Q: What chemical problem does the B30.2/SPRY domain-containing protein from Percomorphaceae pose for a binder?

A: The site, mostly loops and strands, mixes aromatic rings with acidic and basic side chains, so a binder must cover greasy surfaces while accommodating nearby charges. All structures and binding effects here are computed estimates, untested by experiment.

Q: The target sequence is: ILCCFGMTGHTRLHEMFNSYQLTIDPNTVYKWIQLSDSNREVMRLNAQQPYPDHPERFDRPQLLCTDGLTGPCYWEVEWSGYVSIAVSYKGIKRRGHSDDCLFGLNSQSWSLDCSYSYSVLHNNTETFIPKDVVSNRVAVYVDHPAGTLSFYNIFLDSLIHLHTFNTTFTEPLYPGFGVWSHNSSILDIEQL

The starting minibinder is: MAEPMTIDELLALFRASDEEAEIVRYYVEYIDEAGLTPSPYRDGDEIIVQLETENGNVFDQTFPADSGAEALLRALRILFKRADAANDDARAR

Predicted structure:
């Protein structure tokens, strides 16, 4: 759950759904991203990690989680540096020189980019979000049947709405992360 | 002919607000930390922003010279994502 029990008039969201526990797929993790022992933290480093070659591994500083989501799901992450917090269809390309492998720069994926400011990306279109970054904690809500994907900044136990994509999802959605500068990181925050 | 420009000259050309300039310079710092070198220039009615990798490969994005600071920021962010892994790849060879 969000730490803010009174945060929404959406009682159904809070009642149906604790914060989803993300599981990172280690076969997808870029070789310059360190995956923690708990598999819940990632950090972009200058040191190449000893990961075996794998056809599902990105050659860009990105990764996917193991579960494809087909229902309402909510999760929270803590980030540092310059990151992308994304969802993607599984068929997103893993290698190559094109935008087809970059979260938000293709029709396969949607991204909230977090750093100095927020922006959202889908289908190679970037929209800047005119909201201050007030904390390093973000919440994501996907309602796959409804075709909505929403992002929030979490501050003082409140959700500040950043953006909602409205579309039709035709495949399961996999959470994903991009880590764009050295020492940038993602920490999956478990909630009830 | 092609006219080299600095990021600050582009911000001035676009009459960027203080906030827009601060954001652009913030992302230029990430570009620098990644070992990438921005080399913007103007060619007629177009601005070309280039990022050069350590081994001399070039990534570029073009947009109209009558655009604004938002277009510059968008170009820098997209180019950074395209180029960010390139120096890692070079070291792995």
């Amino acid at each position: 759950i969000l730490c803010c029990f009174g945060m929404t008039g959406h009682t159904r969201l809070h009642e149906m759904f604790n914060s989803y526990q993300l599981t990172i797929d280690p076969n997808t993790v870029y070789k310059w991203i360190q995956l923690s022992d708990s598999n819940r933290e990632v950090m972009r480093l200058n040191a190449q990690q000893p990961y075996p070659d794998h056809p599902e591994r990105f050659d860009r500083p990105q990764l996917l989680c193991t579960d494809g989501l087909t229902g309402p799901c909510y999760w929270e992450v803590e980030w540092s540096g310059y990151v992308s917090i994304a969802v993607s269809y599984k068929g997103i390309k893993r290698r190559g020189h094109s935008d087809d492998c970059l979260f938000g720069l293709n029709s396969q994926s949607w991204s909230l980019d977090c750093s100095y400011s927020y922006s959202v990306l889908h289908n190679n279109t970037e929209t800047f979000i005119p909201k201050d970054v007030v904390s390093n904690r973000v919440a994501v809500y996907v309602d796959h049947p409804a075709g909505t994907l929403s992002f929030y900044n979490i501050f003082l136990d409140s959700l500040i709405h950043l953006h909602t994509f409205n579309t039709t999802f035709t495949e399961p959605l996999y959470p994903g992360f991009g880590v764009w500068s050295h020492n940038s990181s993602i920490l999956d925050i478990e909630q009830l | 002919m092609a006219e080299p420009m600095t990021i600050d000259e582009l911000l001035a050309l676009f009459r960027a607000s203080d906030e827009e300039a601060e954001i652009v310079r913030y992302y230029v710092e990430y570009i620098d930390e990644a070992g990438l070198t921005p080399s913007p220039y103007r060619d007629g009615d177009e601005i070309i922003v280039q990022l050069e990798t350590e081994n001399g490969n070039v990534f570029d994005q073009t947009f109209p010279a009558d655009s604004g600071a938002e277009a510059l920021l968008r170009a820098l962010r997209i180019l950074f994502k395209r180029a960010d892994a390139a120096n890692d790849d070079a070291r792995a060879r």

How do they meet?

A: Binder helix 2 rests against target Y82 and Y116. Helix 3 covers target F128, L105 and W180 and pairs with D99, D113 and E126. The following loop and helix 4 reach target Y30, W32 and R44. This design is the reference until a variant outperforms it.

Q: How does E70F+R77S+R82Y, all in binder helix 3, fare?

A: It scores far below the reference. Binder F70 still lies against target F128, but S77 trades salt bridges to target D113 and E126 for a hydrogen bond to E126. Binder Y82 touches target L102 and hydrogen-bonds to D99, where arginine made a salt bridge. Losing positive charge beside these acids may hurt, though no single mutation is isolated.

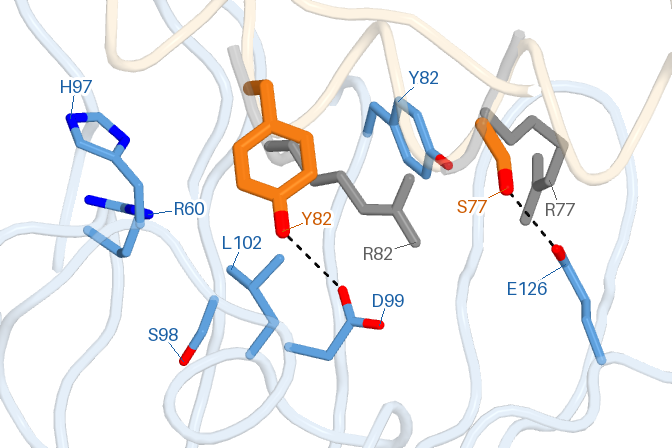
Binder R82Y and R77S near target D99, L102 and E126, with old side chains gray, new ones orange and target residues blue. Only one of the repeated predictions is pictured each time, with dashes for its possible hydrogen bonds; a bond that most other predictions lack is treated as absent in the text.

Q: What about D84E+A85E, in the loop after helix 3?

A: Predicted affinity falls sharply. Binder E84 keeps the salt bridge to target R44 and hydrogen-bonds to H182 but leaves W180. Binder E85 exchanges contact with target Y30 for a salt bridge to R60. The contacts alone hardly explain so large a drop, though the loop may lack room for longer side chains.

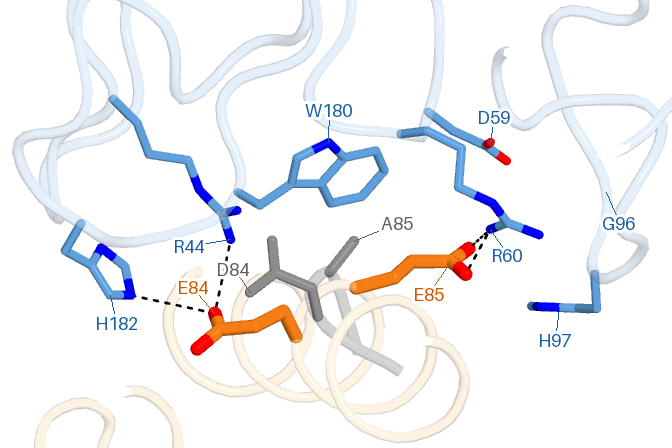
Binder A85E and D84E near target R44, R60, W180 and H182.

Q: And F80L+K81E+R91I, across helices 3 and 4?

A: It underperforms badly in silico, with no reliable binding pose. In the reference, binder F80 lies against target Y82 and W180, K81 pairs with target D113, and R91 only grazes target N46. Placing an acid beside D113 and removing an aromatic ring are both plausible causes.

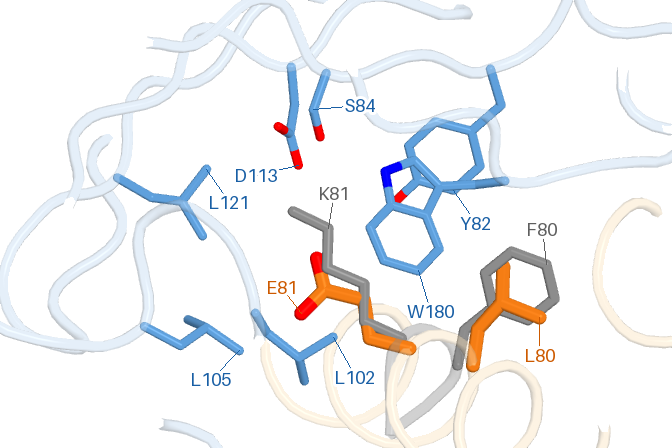
Binder K81E and F80L laid onto the reference pose, near target Y82, D113 and W180.

Q: What happens with Y30E+D84S, in helix 2 and the loop?

A: The prediction is about level. Binder E30 merely brushes target S181, giving up the tyrosine's contacts with target G81 and Y82. Binder S84 loses the salt bridge to target R44 but hydrogen-bonds to it through the backbone and stays against W180. Neither original side chain seems essential, and the reference stands.

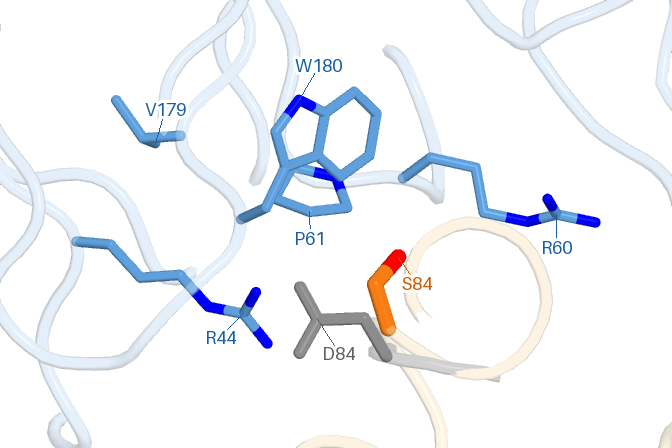
Binder D84S near target R44, P61 and W180.

Q: What does A85G+D89E, in the loop and helix 4, do?

A: It is predicted to improve binding and becomes the reference. Where alanine leaned on target Y30, binder G85 makes a backbone hydrogen bond to it. Binder E89 reaches target W32, whereas the shorter aspartate had no steady partner. Glycine's flexibility and glutamate's reach may both help, even as binder E70 and L73 slip off target F128.

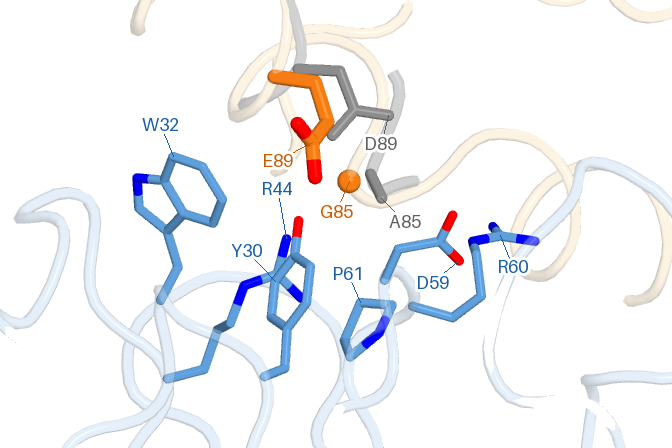
Binder A85G and D89E near target Y30 and W32.

Q: How about E70Q+R74I+R77A, in helix 3?

A: This variant comes out ahead in the prediction and is carried forward as the reference. Both binder arginines lose their bonds to target E126, while I74 and A77 settle against target F128, joined by binder Y27 and L73. Binder Q70 only skims that ring. A nonpolar surface probably suits the phenylalanine, and R77 proves dispensable in this combination.

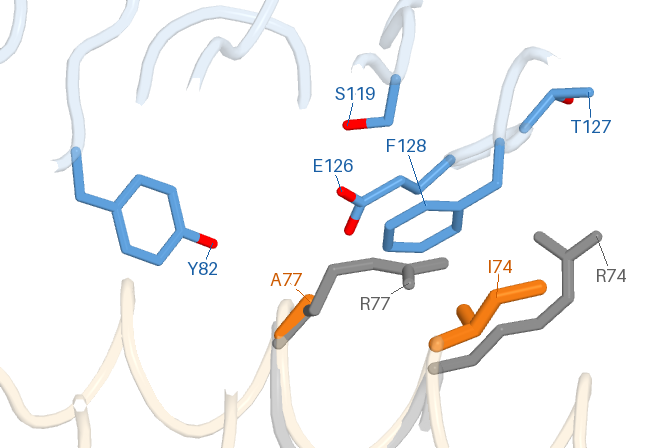
Binder R77A and R74I near target E126 and F128.

Q: What comes of N57E+I74N+A86V, in strand 3 and helices 3 and 4?

A: Predicted affinity is essentially unchanged, so the reference stays. Binder position 57 still has no steady partner, N74 takes over isoleucine's contact with target F128, and V86 just reaches target R60 and H97. Position 74 appears to tolerate a modest polar side chain.

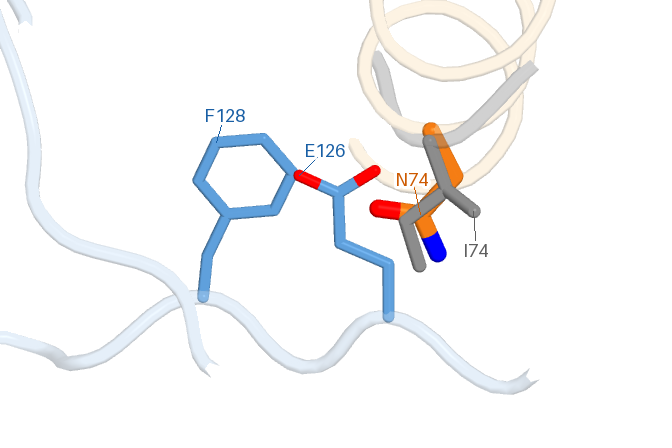
Binder I74N beside target E126 and F128.

Q: And Y26L+N57E+I74N, which brings in helix 2?

A: It scores below the reference. Binder L26 still touches target Y116, but binder E22 and I23 lose hold of it. Binder N74 now only grazes target F128, and E57 stays unengaged. Since the previous variant tolerates those two mutations, Y26L is the likeliest cause, perhaps because a ring supports target Y116 better.

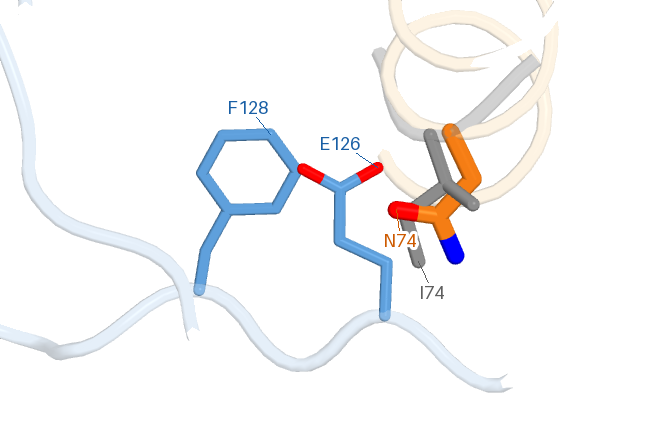
Binder I74N next to target E126 and F128.

Q: Where does Y27V+N57E, in helix 2 and strand 3, land?

A: It roughly ties in silico and is not kept. Binder V27 gives up the tyrosine's contacts with target Y82, S115 and F128, while E57 just brushes target H97. Binder Y30 shifts toward target G81, which may compensate, but the contacts do not clearly explain this tolerance.

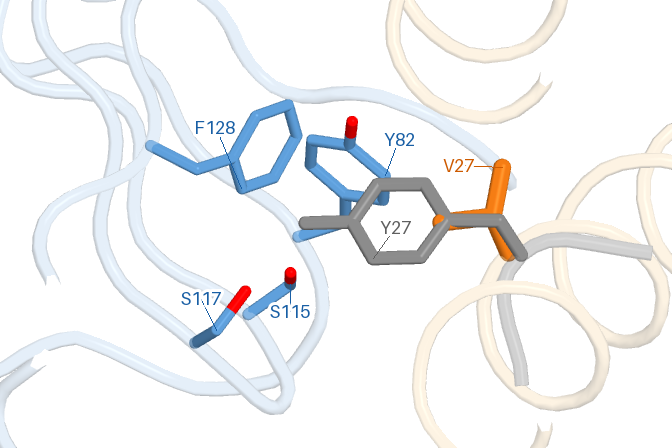
Binder Y27V near target Y82, S115 and F128.

Q: What about D84S+A86V, in the loop and helix 4?

A: It scores about even, leaving the reference in place. Binder S84 replaces the salt bridge to target R44 with hydrogen bonds to R44, R60 and the W180 backbone. Binder V86 meets target H97, where alanine had no steady contact. A small hydrogen-bonding residue seems able to stand in for aspartate.

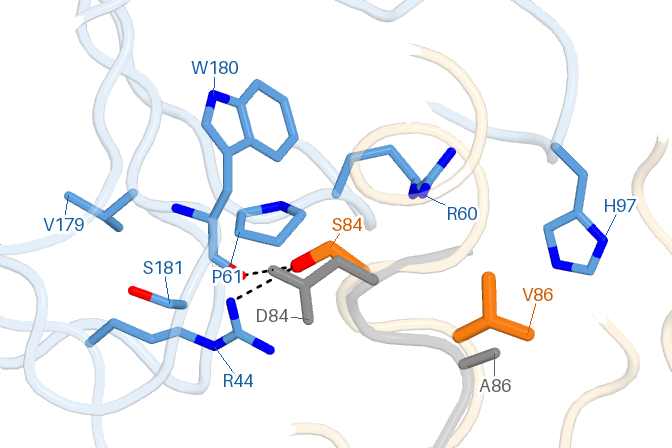
Binder D84S and A86V near target R44, R60, H97 and W180.

Q: How does K81E+G85I, in helix 3 and the loop, do?

A: It is predicted to impair binding severely, and no dependable pose emerges. In the reference, binder K81 bridges target D113 and E126, hydrogen-bonds to target Y82 and lies against W180. Glutamate would likely repel those acids, while isoleucine could crowd the spot where binder G85 bonds to target Y30.

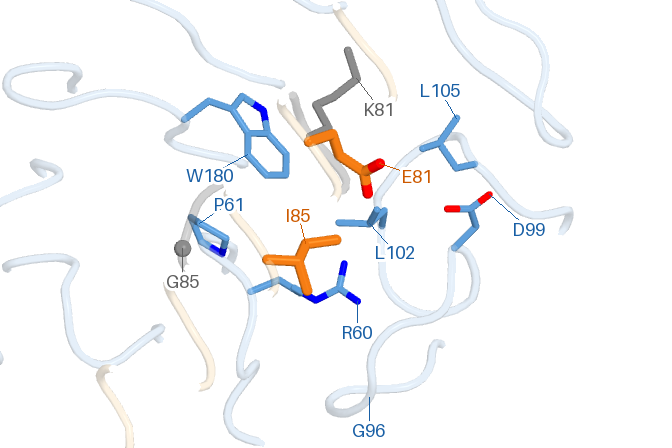
Binder K81E and G85I laid onto the reference pose, near target R60, L102, L105 and W180.

Q: And S17T+I74N, in an earlier loop and helix 3?

A: Predicted affinity holds steady, and the reference is retained. Neither serine nor threonine at binder position 17 engages the target, and N74 again rests on target F128. Isoleucine there looks replaceable.

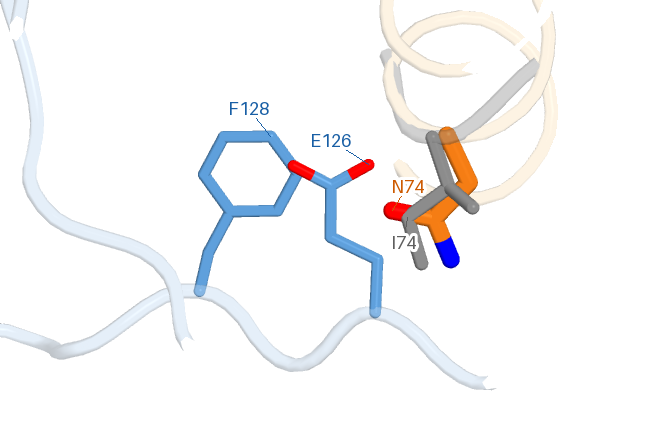
Binder I74N alongside target E126 and F128.

Q: What does Y27V+I74N+D84S give?

A: It comes out behind in the prediction. Binder N74 stays on target F128 and S84 hydrogen-bonds to target R44, but V27 hardly reaches target Y82, and binder A77 leaves F128. Each mutation also appears in a variant that ties, so small costs may be adding up.

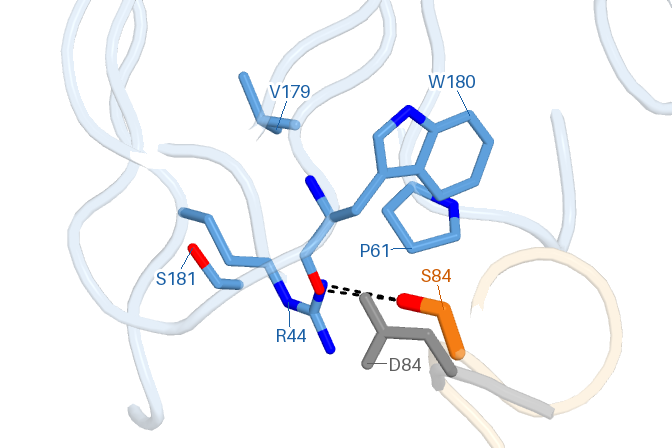
Binder D84S near target R44, W180 and S181.

Q: What happens with K81P+D88N+R91Y, in helices 3 and 4?

A: Predicted affinity falls steeply, with no trustworthy pose. Proline removes binder K81's charge and may distort the helix. Binder N88 cannot form aspartate's salt bridge to target R44, while the replaced R91 only skims target N46 and H182. Every variant that changes K81 loses its pose, though none changes it alone.

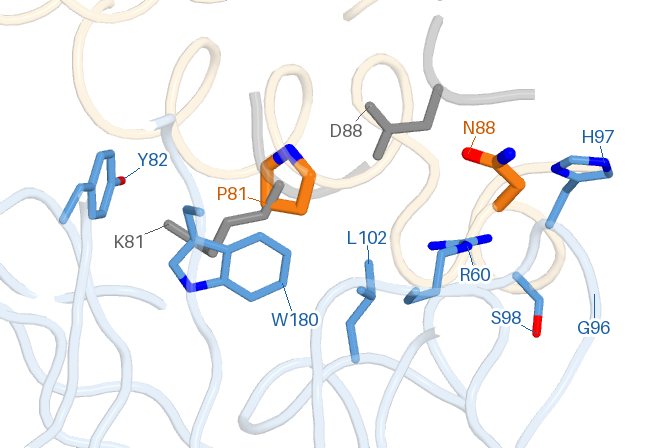
Binder K81P and D88N laid onto the reference pose, near target R60, Y82 and W180.

Q: And Y26R+L73S+I78T, in helices 2 and 3?

A: It underperforms in silico. Binder R26 and S73 keep their predecessors' contacts with target Y116 and F128, but T78 scarcely reaches target L105 and E126, which isoleucine covers. Binder E22 also loses its hydrogen bond to target Y116. Polar side chains probably shield these greasy patches less well.

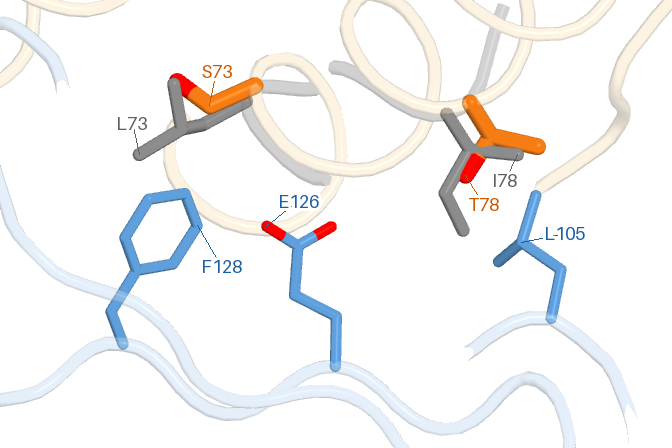
Binder I78T and L73S near target L105, E126 and F128.

Q: Which design is best overall?

A: The one carrying E70Q+R74I+R77A+A85G+D89E, which scores above the start and has a confidently modelled interface.

Its sequence is: MAEPMTIDELLALFRASDEEAEIVRYYVEYIDEAGLTPSPYRDGDEIIVQLETENGNVFDQTFPADSGAQALLIALAILFKRADGANDEARAR

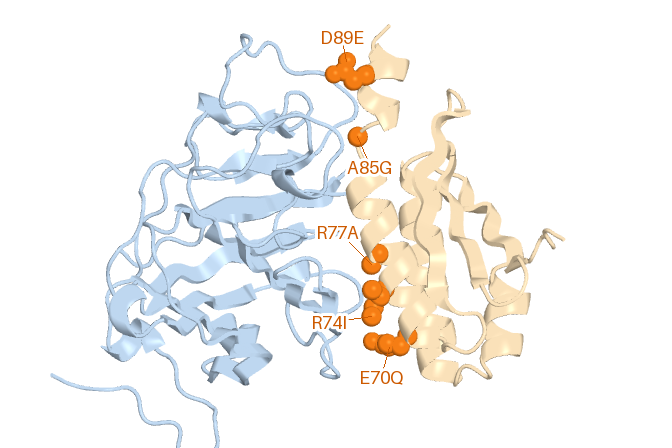
The final complex, with the target pale blue, the binder pale orange and side chains that differ from the start as orange spheres.

Q: What does this target want from a binder?

A: The predictions favor a lysine at binder position 81 between target D113 and E126, with binder F80 against target Y82 and W180 and binder R82 facing target D99. They favor aromatic binder Y26 on target Y116, binder I78 on target L105, and a largely nonpolar patch from binder L73, I74 and A77 over target F128, although asparagine is tolerated at 74.

Further along, they favor aspartate or serine at binder 84 and aspartate at 88 toward target R44, glycine at 85 beside target Y30, and glutamate at 89 reaching target W32. They disfavor acid or proline at 81, bulk at 85, replacing the ring at 26, and stacking individually tolerable losses. Because the mutations come in groups, each preference remains an inference.